# Exploring replacements in a minibinder for bacteriohemerythrin

The target is bacteriohemerythrin from Psychromonas.

Target sequence: MKPFNSAVKVDLVPWDEEYNIGIALIDEQHKKLMAVVNELINAVNEDLKNEVILSCFDKLYDYTIYHFKSEEQYFFSLDKADTELHKLQHKHFIEQLDNVKQSLKTDDVSNELLWYLTDWLLIHIQHDDKKFLNKYPKNSV

Starting binder sequence: MTPEERFLAAFAAAADELRAAGFRPRQASAEERLEAQLFILEKVADELTPEMYPLFHDLFRRIR

Predicted structure:
């Protein structure tokens, strides 16, 4: 139970079509990832029970692993060596989620964590994923 | 300087430029923070290795 109301809530992150990288399956998964982050943001903003907040985090964790496997399989079909480098970024993010999972045993979800999650996802999509795909022009068929 | 020292110096300089231009991450939208990250990534590009990505994210999270 939180005894004091802080005035500041973390804004939800609306999906922007400019975030799409041009691969329909991956774009849908990126949209879903952000939607799951927004569910966590909303659960924290509404002071829902810790069990609900932890459930939202577990959903994010599981979907992130699922999404990274899908993305890596697609990128692997384009370039095996570059995909191994890209997997290092995914590994580092999963390690951060593992650390958060452990810290949530004793600590609440902070606003800094919420915008870390959104900021990481957006820059990964807009810089890292796009940079990978820019090396492999899409067919216009 | 080591590659890490060059990276840290370039990051700090880019973050100072953003602060001087009025960037305040706690008041910024997610899109404004994305634009800030892209700006810094351009400034550190020559020094950025795959091993530096966790450091980049940690440093960005700490910008005040």
């Amino acid at each position: 139970m939180k005894p004091f109301n802080s005035a500041v809530k973390v804004d939800l992150v609306p999906w922007d079509e400019e975030y799409n990288i041009g691969i329909a399956l991956i774009d849908e998964q990126h949209k879903k990832l952000m939607a799951v982050v927004n569910e966590l943001i909303n659960a924290v903003n509404e002071d829902l029970k810790n069990e609900v907040i932890l459930s939202c985090f577990d959903k994010l964790y599981d979907y992130t692993i699922y999404h990274f496997k899908s993305e890596e399989q697609y990128f692997f079909s384009l370039d095996k060596a570059d995909t191994e480098l890209h997997k290092l970024q995914h590994k580092h993010f999963i390690e951060q989620l593992d650390n958060v999972k452990q810290s949530l045993k004793t600590d609440d979800v902070s606003n800094e964590l919420l915008w870390y999650l959104t900021d990481w996802l957006l820059i990964h999509i807009q810089h890292d994923d796009k940079k990978f795909l820019n090396k492999y022009p899409k067919n216009s068929v | 300087m080591t590659p890490e020292e060059r990276f840290l110096a370039a990051f700090a300089a880019a973050a100072d430029e953003l602060r001087a231009a009025g960037f305040r991450p706690r008041q910024a939208s997610a899109e404004e923070r994305l634009e800030a990250q892209l700006f810094i990534l351009e400034k550190v590009a020559d020094e950025l290795t795959p091993e530096m990505y966790p450091l980049f994210h940690d440093l960005f999270r700490r910008i005040r």

Every structure and binding outcome here comes from computational prediction, and none has been measured.

## P to S at position 54

What happens when the binder's third helix takes P to S at position 54? Predicted affinity decreases sharply, so the starting design stays. P54 rests against the target's H92, whereas the serine version yields no reliable model of the complex. Losing the nonpolar ring, or its restraint on the backbone, may be responsible.

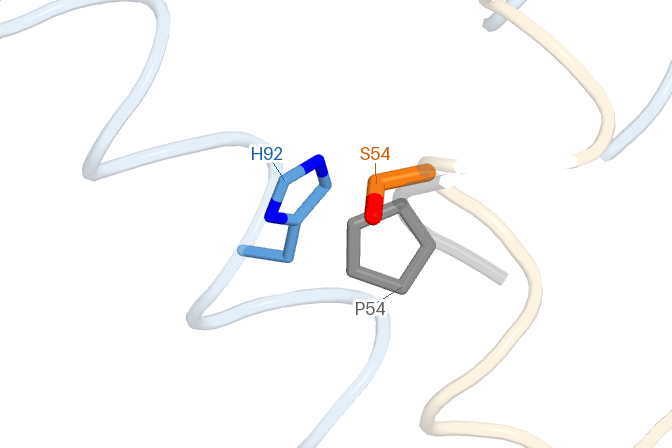
P to S at binder position 54 near target H92, with the old side chain gray, the new one orange and target residues blue. These views use one predicted model apiece and draw its polar contacts as dashes; the text counts only contacts that most of the models share.

## E to K at position 31

How does the second helix respond to a charge reversal, E to K at position 31? The predicted effect is positive, and this becomes the best design so far. E31 sits close to the target's D16, pairing two negative charges. Lysine instead forms salt bridges with target D16 and E18, so the gain probably comes from turning repulsion into attraction.

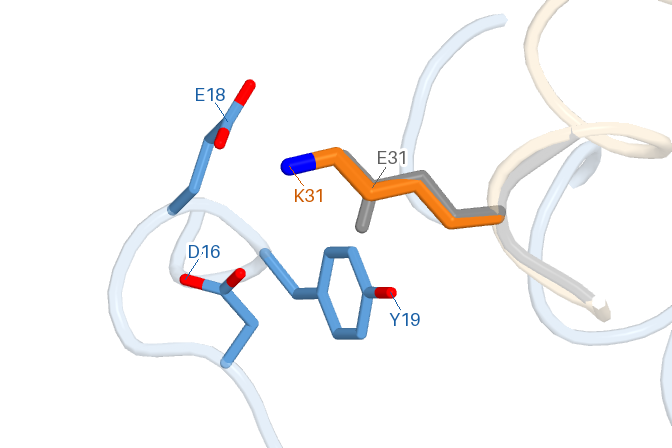
E to K at binder position 31, with target D16, E18 and Y19.

## Y to V at position 53 and P to V at position 54

Can the third helix take both Y to V at position 53 and P to V at position 54? Predicted affinity is about unchanged, and the pair is not kept. V53 touches the target's Q89 as tyrosine does, while V54 keeps proline's contact with H92 and adds L88 and Q89.

Hydrogen bonds also rearrange: binder H57 trades target W120 for D128, and binder D58 and R61 reach H92 and Q96, respectively. Binder L38 loses target H127, and the gains and losses may cancel. Proline is evidently dispensable in this pairing, perhaps because valine is also nonpolar.

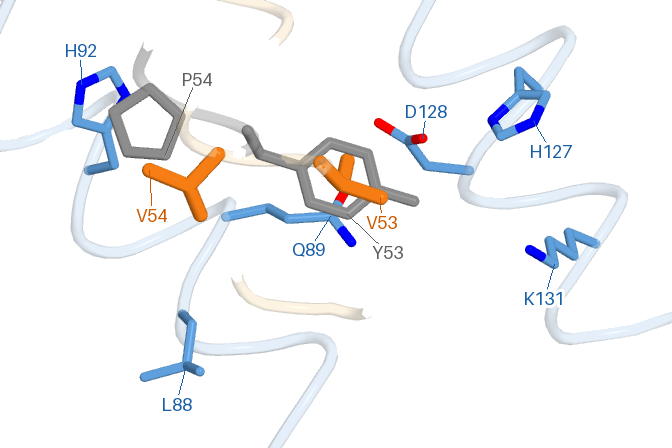
Y to V at binder position 53 and P to V at position 54, with target L88, Q89, H92, H127, D128 and K131.

## R to F at position 61

What does R to F at position 61 do near the end of the third helix? Predicted affinity decreases, so arginine stays. R61 lies against the target's Y116, and phenylalanine touches both Y116 and E112. A neutral ring may be a poorer neighbor for acidic E112 than arginine is, at least in this design.

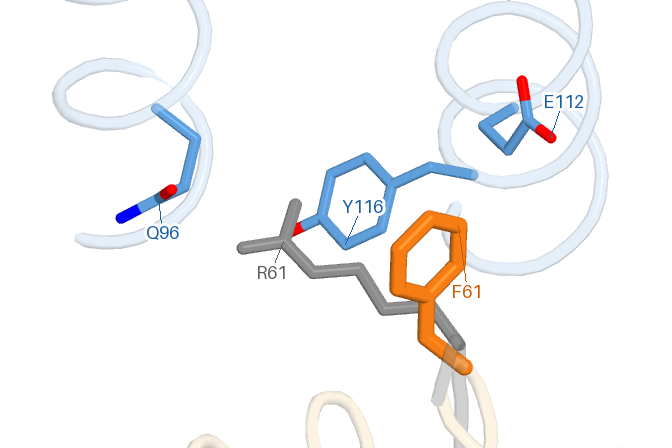
R to F at binder position 61, with target Q96, E112 and Y116.

## R to K at position 33

Are two positive side chains interchangeable, as in R to K at position 33 of the second helix? The predicted effect is negative, and the replacement is dropped. R33 forms a salt bridge with the target's D119 and presses against both D119 and W115. Lysine keeps the bridge but loses W115, as does binder R26. Arginine's broad, flat tip probably suits the tryptophan better than lysine's compact amine.

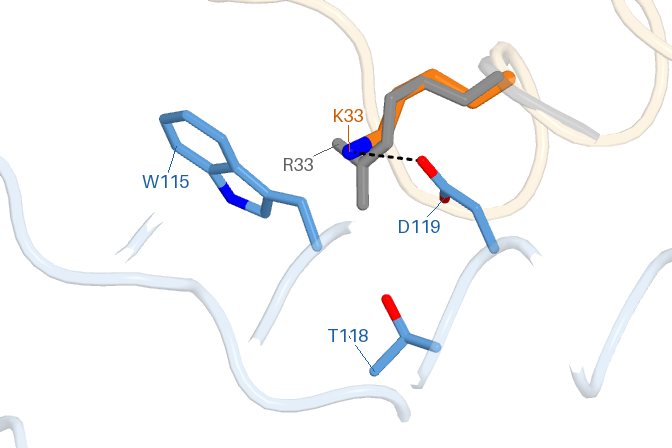
R to K at binder position 33, with target W115, T118 and D119.

## F to Y at position 39

Does adding a hydroxyl to the second helix, with F to Y at position 39, matter? The predicted effect is neutral, and phenylalanine stays. Neither ring makes lasting contact with the target, which fits the lack of change.

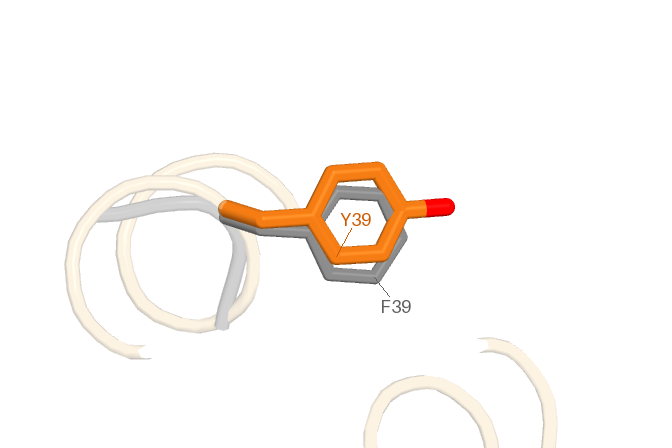
F to Y at binder position 39, with no target residue close enough to draw.

## Q to E at position 37

What follows from Q to E at position 37, in the middle of the second helix? Predicted affinity decreases steeply, and the design is set aside. Q37 hydrogen bonds to the backbone of the target's D119 and nestles against I123. With glutamate, no dependable binding arrangement emerges. Although similar in shape, it cannot donate a side-chain hydrogen bond and would put a negative charge beside D119, either of which could explain the loss.

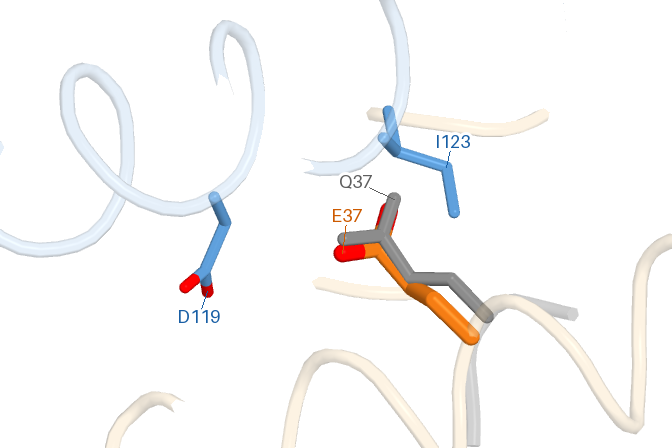
Q to E at binder position 37, with target D119 and I123.

## L to A at position 59

How does trimming the third helix with L to A at position 59 turn out? Predicted affinity increases, making this the best design so far, with K31 and A59 both carried forward. Neither leucine nor alanine is in regular contact with the target, and elsewhere binder L38 loses its contact with target H127. The contacts do not explain the gain.

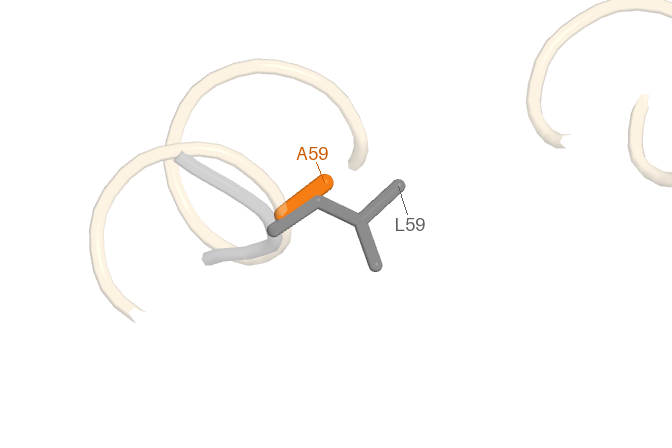
L to A at binder position 59, with no target residue within drawing range.

## R to I at position 26 and A to W at position 30

What comes of pairing R to I at position 26, in a loop, with A to W at position 30, in the second helix? Together they have a negative predicted effect and are discarded. Isoleucine keeps arginine's contact with the target's W115. Alanine touches only target V13, while tryptophan spreads across V13, P14, Y19 and L122.

More contact therefore need not mean a better design. The lost charge or the added bulk could be the cost, but the pair does not separate them.

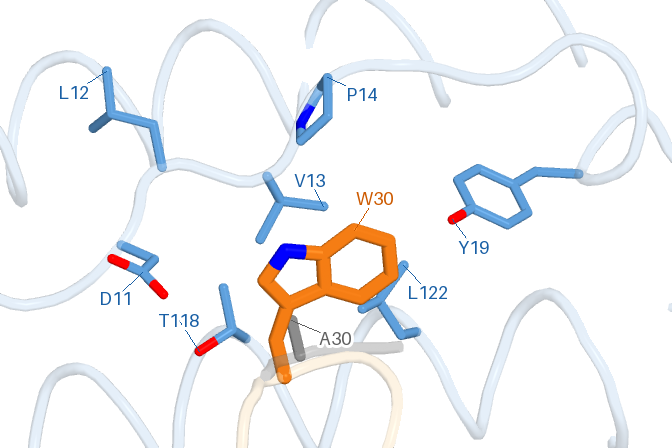
A to W at binder position 30, with target residues including V13, P14, Y19 and L122.

## A to P at position 30

Is there room for A to P at position 30? Predicted affinity stays about level, so alanine remains. Proline preserves the contact with the target's V13 and adds D11, while binder R33 gains a hydrogen bond to target T118. Proline often fits near the start of a helix, which may be why it is tolerated here.

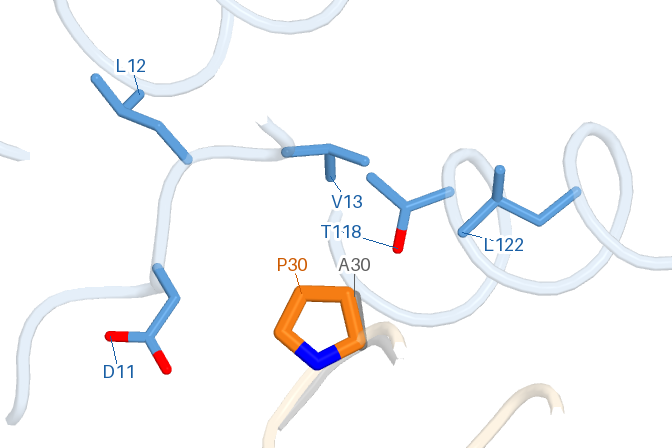
A to P at binder position 30, with target D11, L12, V13, T118 and L122.

## R to K at position 33, alongside A59

How does R to K at position 33 fare now that the binder carries A59? The predicted effect is strongly negative, and arginine is retained. R33 again lies against the target's W115 and bridges to D119, but this time the lysine version cannot be placed on the target with confidence. Both lysine designs suggest that positive charge alone is insufficient here.

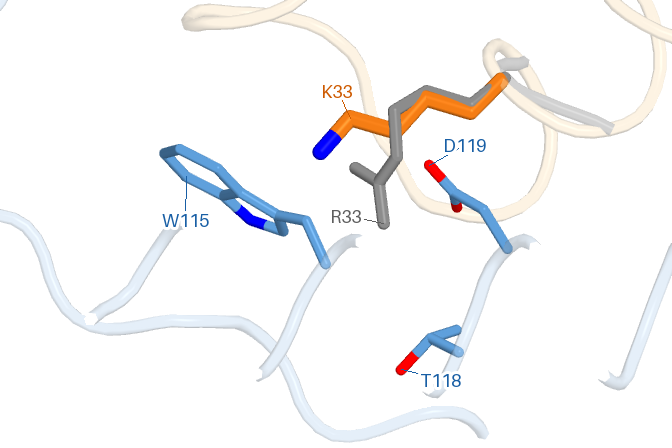
R to K at binder position 33, laid onto the earlier design's pose, with target W115, T118 and D119.

## L to Y at position 48

What does L to Y at position 48 bring to the loop between the second and third helices? Predicted affinity increases, and Y48 joins the best design so far. Leucine only grazes the target's H127, whereas tyrosine settles against it, plausibly because the larger ring reaches further.

Binder L34 and P50 also gain contacts with target Y19 and Q89, respectively, and binder Q37 moves its hydrogen bond from the backbone of D119 to the side chain. Binder R26 loses W115 and Y53 loses Q89, so the benefit may reflect a wider adjustment.

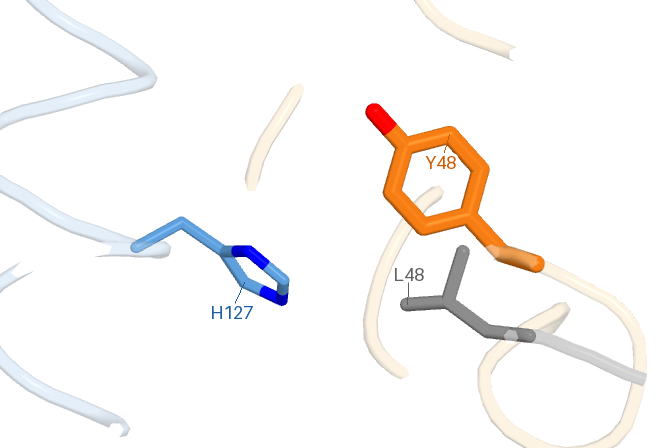
L to Y at binder position 48, with target H127.

## R to E at position 33

What if the charge is reversed with R to E at position 33? A large decrease in predicted affinity follows, and the replacement is dropped. Arginine's salt bridge to the target's D119 disappears, and glutamate finds no lasting partner. The binder shifts, with A30 leaving target V13, K31 leaving E18 and L34 leaving I123. Repulsion from D119 is a likely contributor.

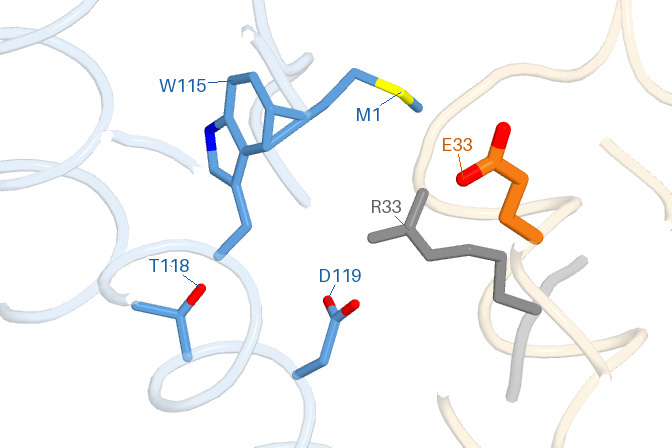
R to E at binder position 33, with target M1, W115, T118 and D119.

## A to P at position 30, alongside Y48

With Y48 in place, what does A to P at position 30 do? The predicted effect is again neutral, and alanine stays. Proline touches the target's D11 as well as the V13 that alanine reaches. Either compact side chain seems adequate at this edge of the interface.

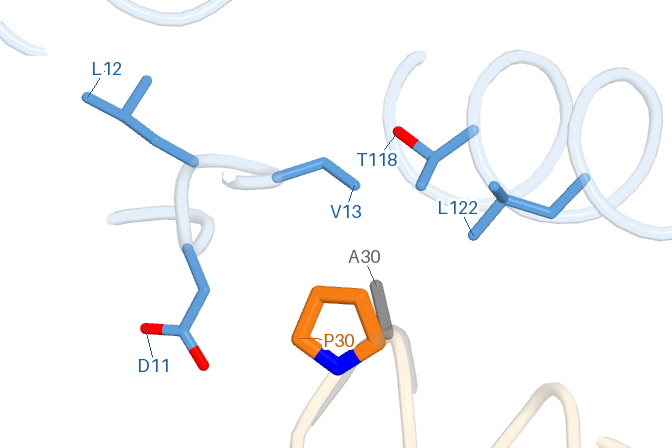
A to P at binder position 30, with target D11, L12, V13, T118 and L122.

## V to A at position 44

Does the second helix notice V to A at position 44? Predicted affinity hardly moves, so valine is kept. Neither residue consistently touches the target. Elsewhere, binder R26 and H57 gain target W115 and Y53 bonds to the backbone of W120, while H57 loses D119 and K31 loses E18. These exchanges may roughly balance.

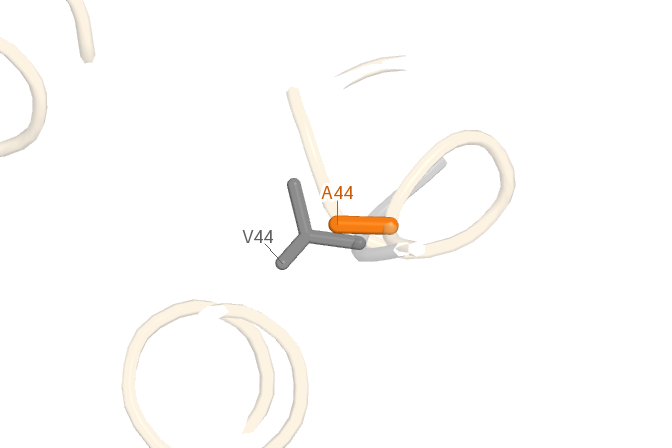
V to A at binder position 44, with no target residue near enough to show.

## R to V at position 26 and K to F at position 31

How does the binder fare with R to V at position 26 and K to F at position 31? Predicted affinity decreases greatly, and neither is adopted. R26 only brushes the target's E112, and valine makes no regular contact. K31 bridges to target D16 and E18, whereas phenylalanine merely skims Y19.

Binder Q37 also loses its hydrogen bond to target D119, and binder L38 and L41 lose I123. The missing salt bridges are a plausible cause, given the earlier gain from K31, but the two replacements cannot be judged separately.

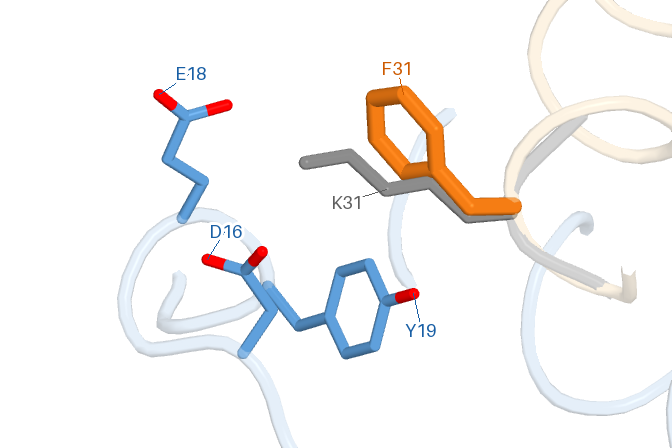
K to F at binder position 31, with target D16, E18 and Y19.

## F to N at position 60

What is the effect of F to N at position 60, in the third helix? It is strongly negative in the prediction, and phenylalanine remains. F60 scarcely reaches the target's D119, and asparagine makes no stable contact. Yet the binder repositions: its Y53 leaves target Y116 and I123 for Q89 and H92, and its P50 loses Q89. The phenylalanine may support the binder's own hydrophobic core, a job poorly suited to a small polar side chain.

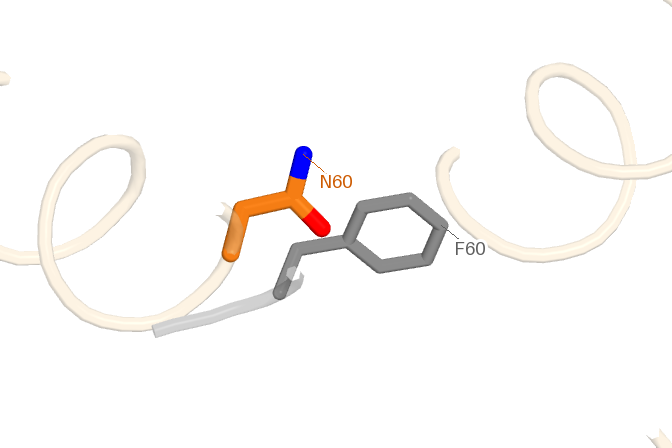
F to N at binder position 60, with the old binder laid onto the new pose and no target residue close enough to draw.

## D to R at position 16 and R to F at position 61

What happens when the binder's first helix takes D to R at position 16 together with R to F at position 61 in the third? The predicted effect is positive, and both enter the best design so far. Binder position 16 has no persistent target contact with either residue. Position 61 exchanges a salt bridge with the target's E112 for contact with W115, a natural partner for an aromatic ring.

Binder R26 also regains W115 and Y53 bonds to the backbone of target Y116, while H57 loses D119 and L38 loses I123. F61 alone lowered predicted affinity in an earlier design, where it met E112 and Y116. Its new setting may suit it better, or R16 may help by making the binder more positive near an acidic surface. Neither can take sole credit.

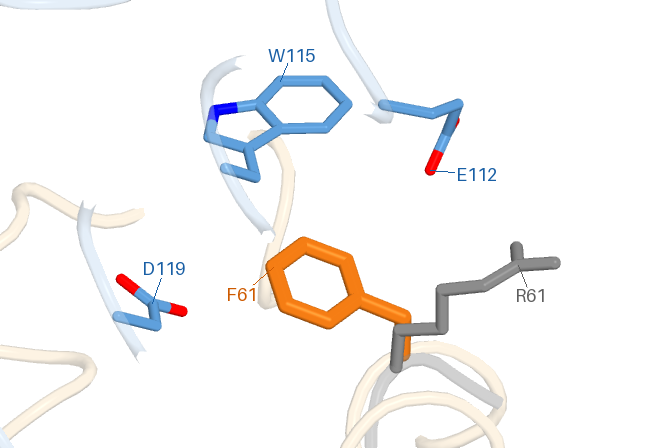
R to F at binder position 61, with target E112, W115 and D119.

## R to Y at position 33

Can an aromatic ring serve instead, with R to Y at position 33? Predicted affinity decreases markedly, so arginine stays. R33 touches the target's W115 and bridges to D119, while tyrosine makes only glancing contact with D119. The binder shifts, its R26 loses target E112 and W115, and its E35 comes close to the similarly charged target D16. A flat side chain without the charge appears insufficient too.

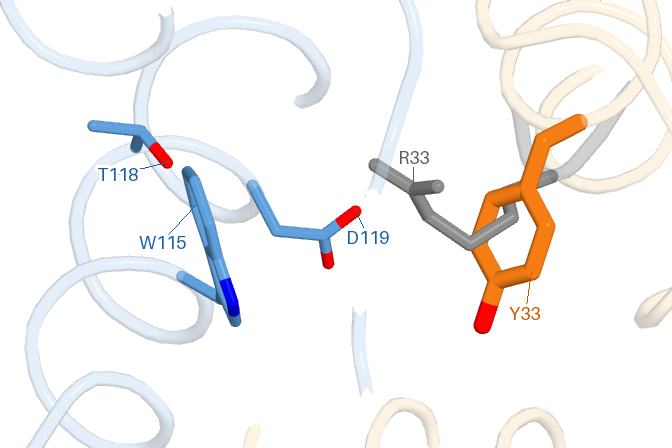
R to Y at binder position 33, with target W115, T118 and D119.

## What the target wants from a binder

The best design overall carries D to R at position 16, E to K at position 31, L to Y at position 48, L to A at position 59 and R to F at position 61. Its predicted affinity is far higher than the starting design's, and its interface is modelled with confidence.

Final binder sequence: MTPEERFLAAFAAAARELRAAGFRPRQASAKERLEAQLFILEKVADEYTPEMYPLFHDAFFRIR

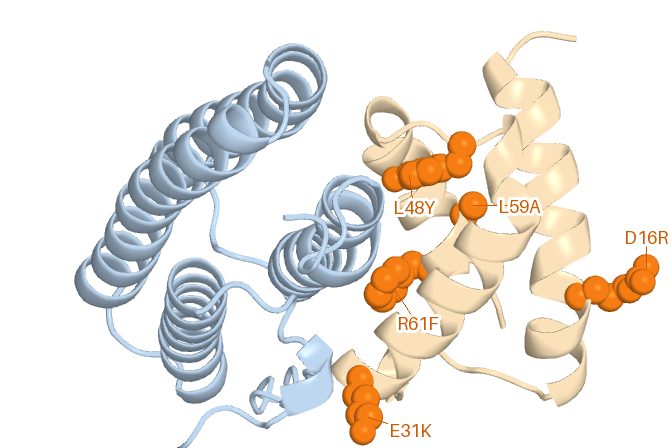
The whole final complex, with the target pale blue, the binder pale orange and side chains that differ from the start as orange spheres.

The predictions favor positive side chains facing the target's acidic residues: binder R33 at D119, K31 at D16 and, less firmly established, R26 at E112. Position 33 prefers arginine to every alternative tried, probably because it combines a salt bridge with contact on target W115. Nearby, position 37 favors neutral, hydrogen-bonding glutamine over glutamate.

Nonpolar and aromatic side chains carry much of the remaining modelled interface. Binder L34, L41, Y53 and F56 gather around target I123, H57 lies against target W115 and Y116, and F61 meets W115, though F61 is favored only in a design that also has R16. Tyrosine is preferred at binder position 48, although its contact with target H127 does not persist in the final model. Alanine or proline suits position 30, and alanine is favored at 59 for reasons the contacts leave open.

The predictions argue against negative charge at binder positions 31, 33 and 37, against removing the positive charges at 26 and 31 together, and against serine at 54 or asparagine at 60.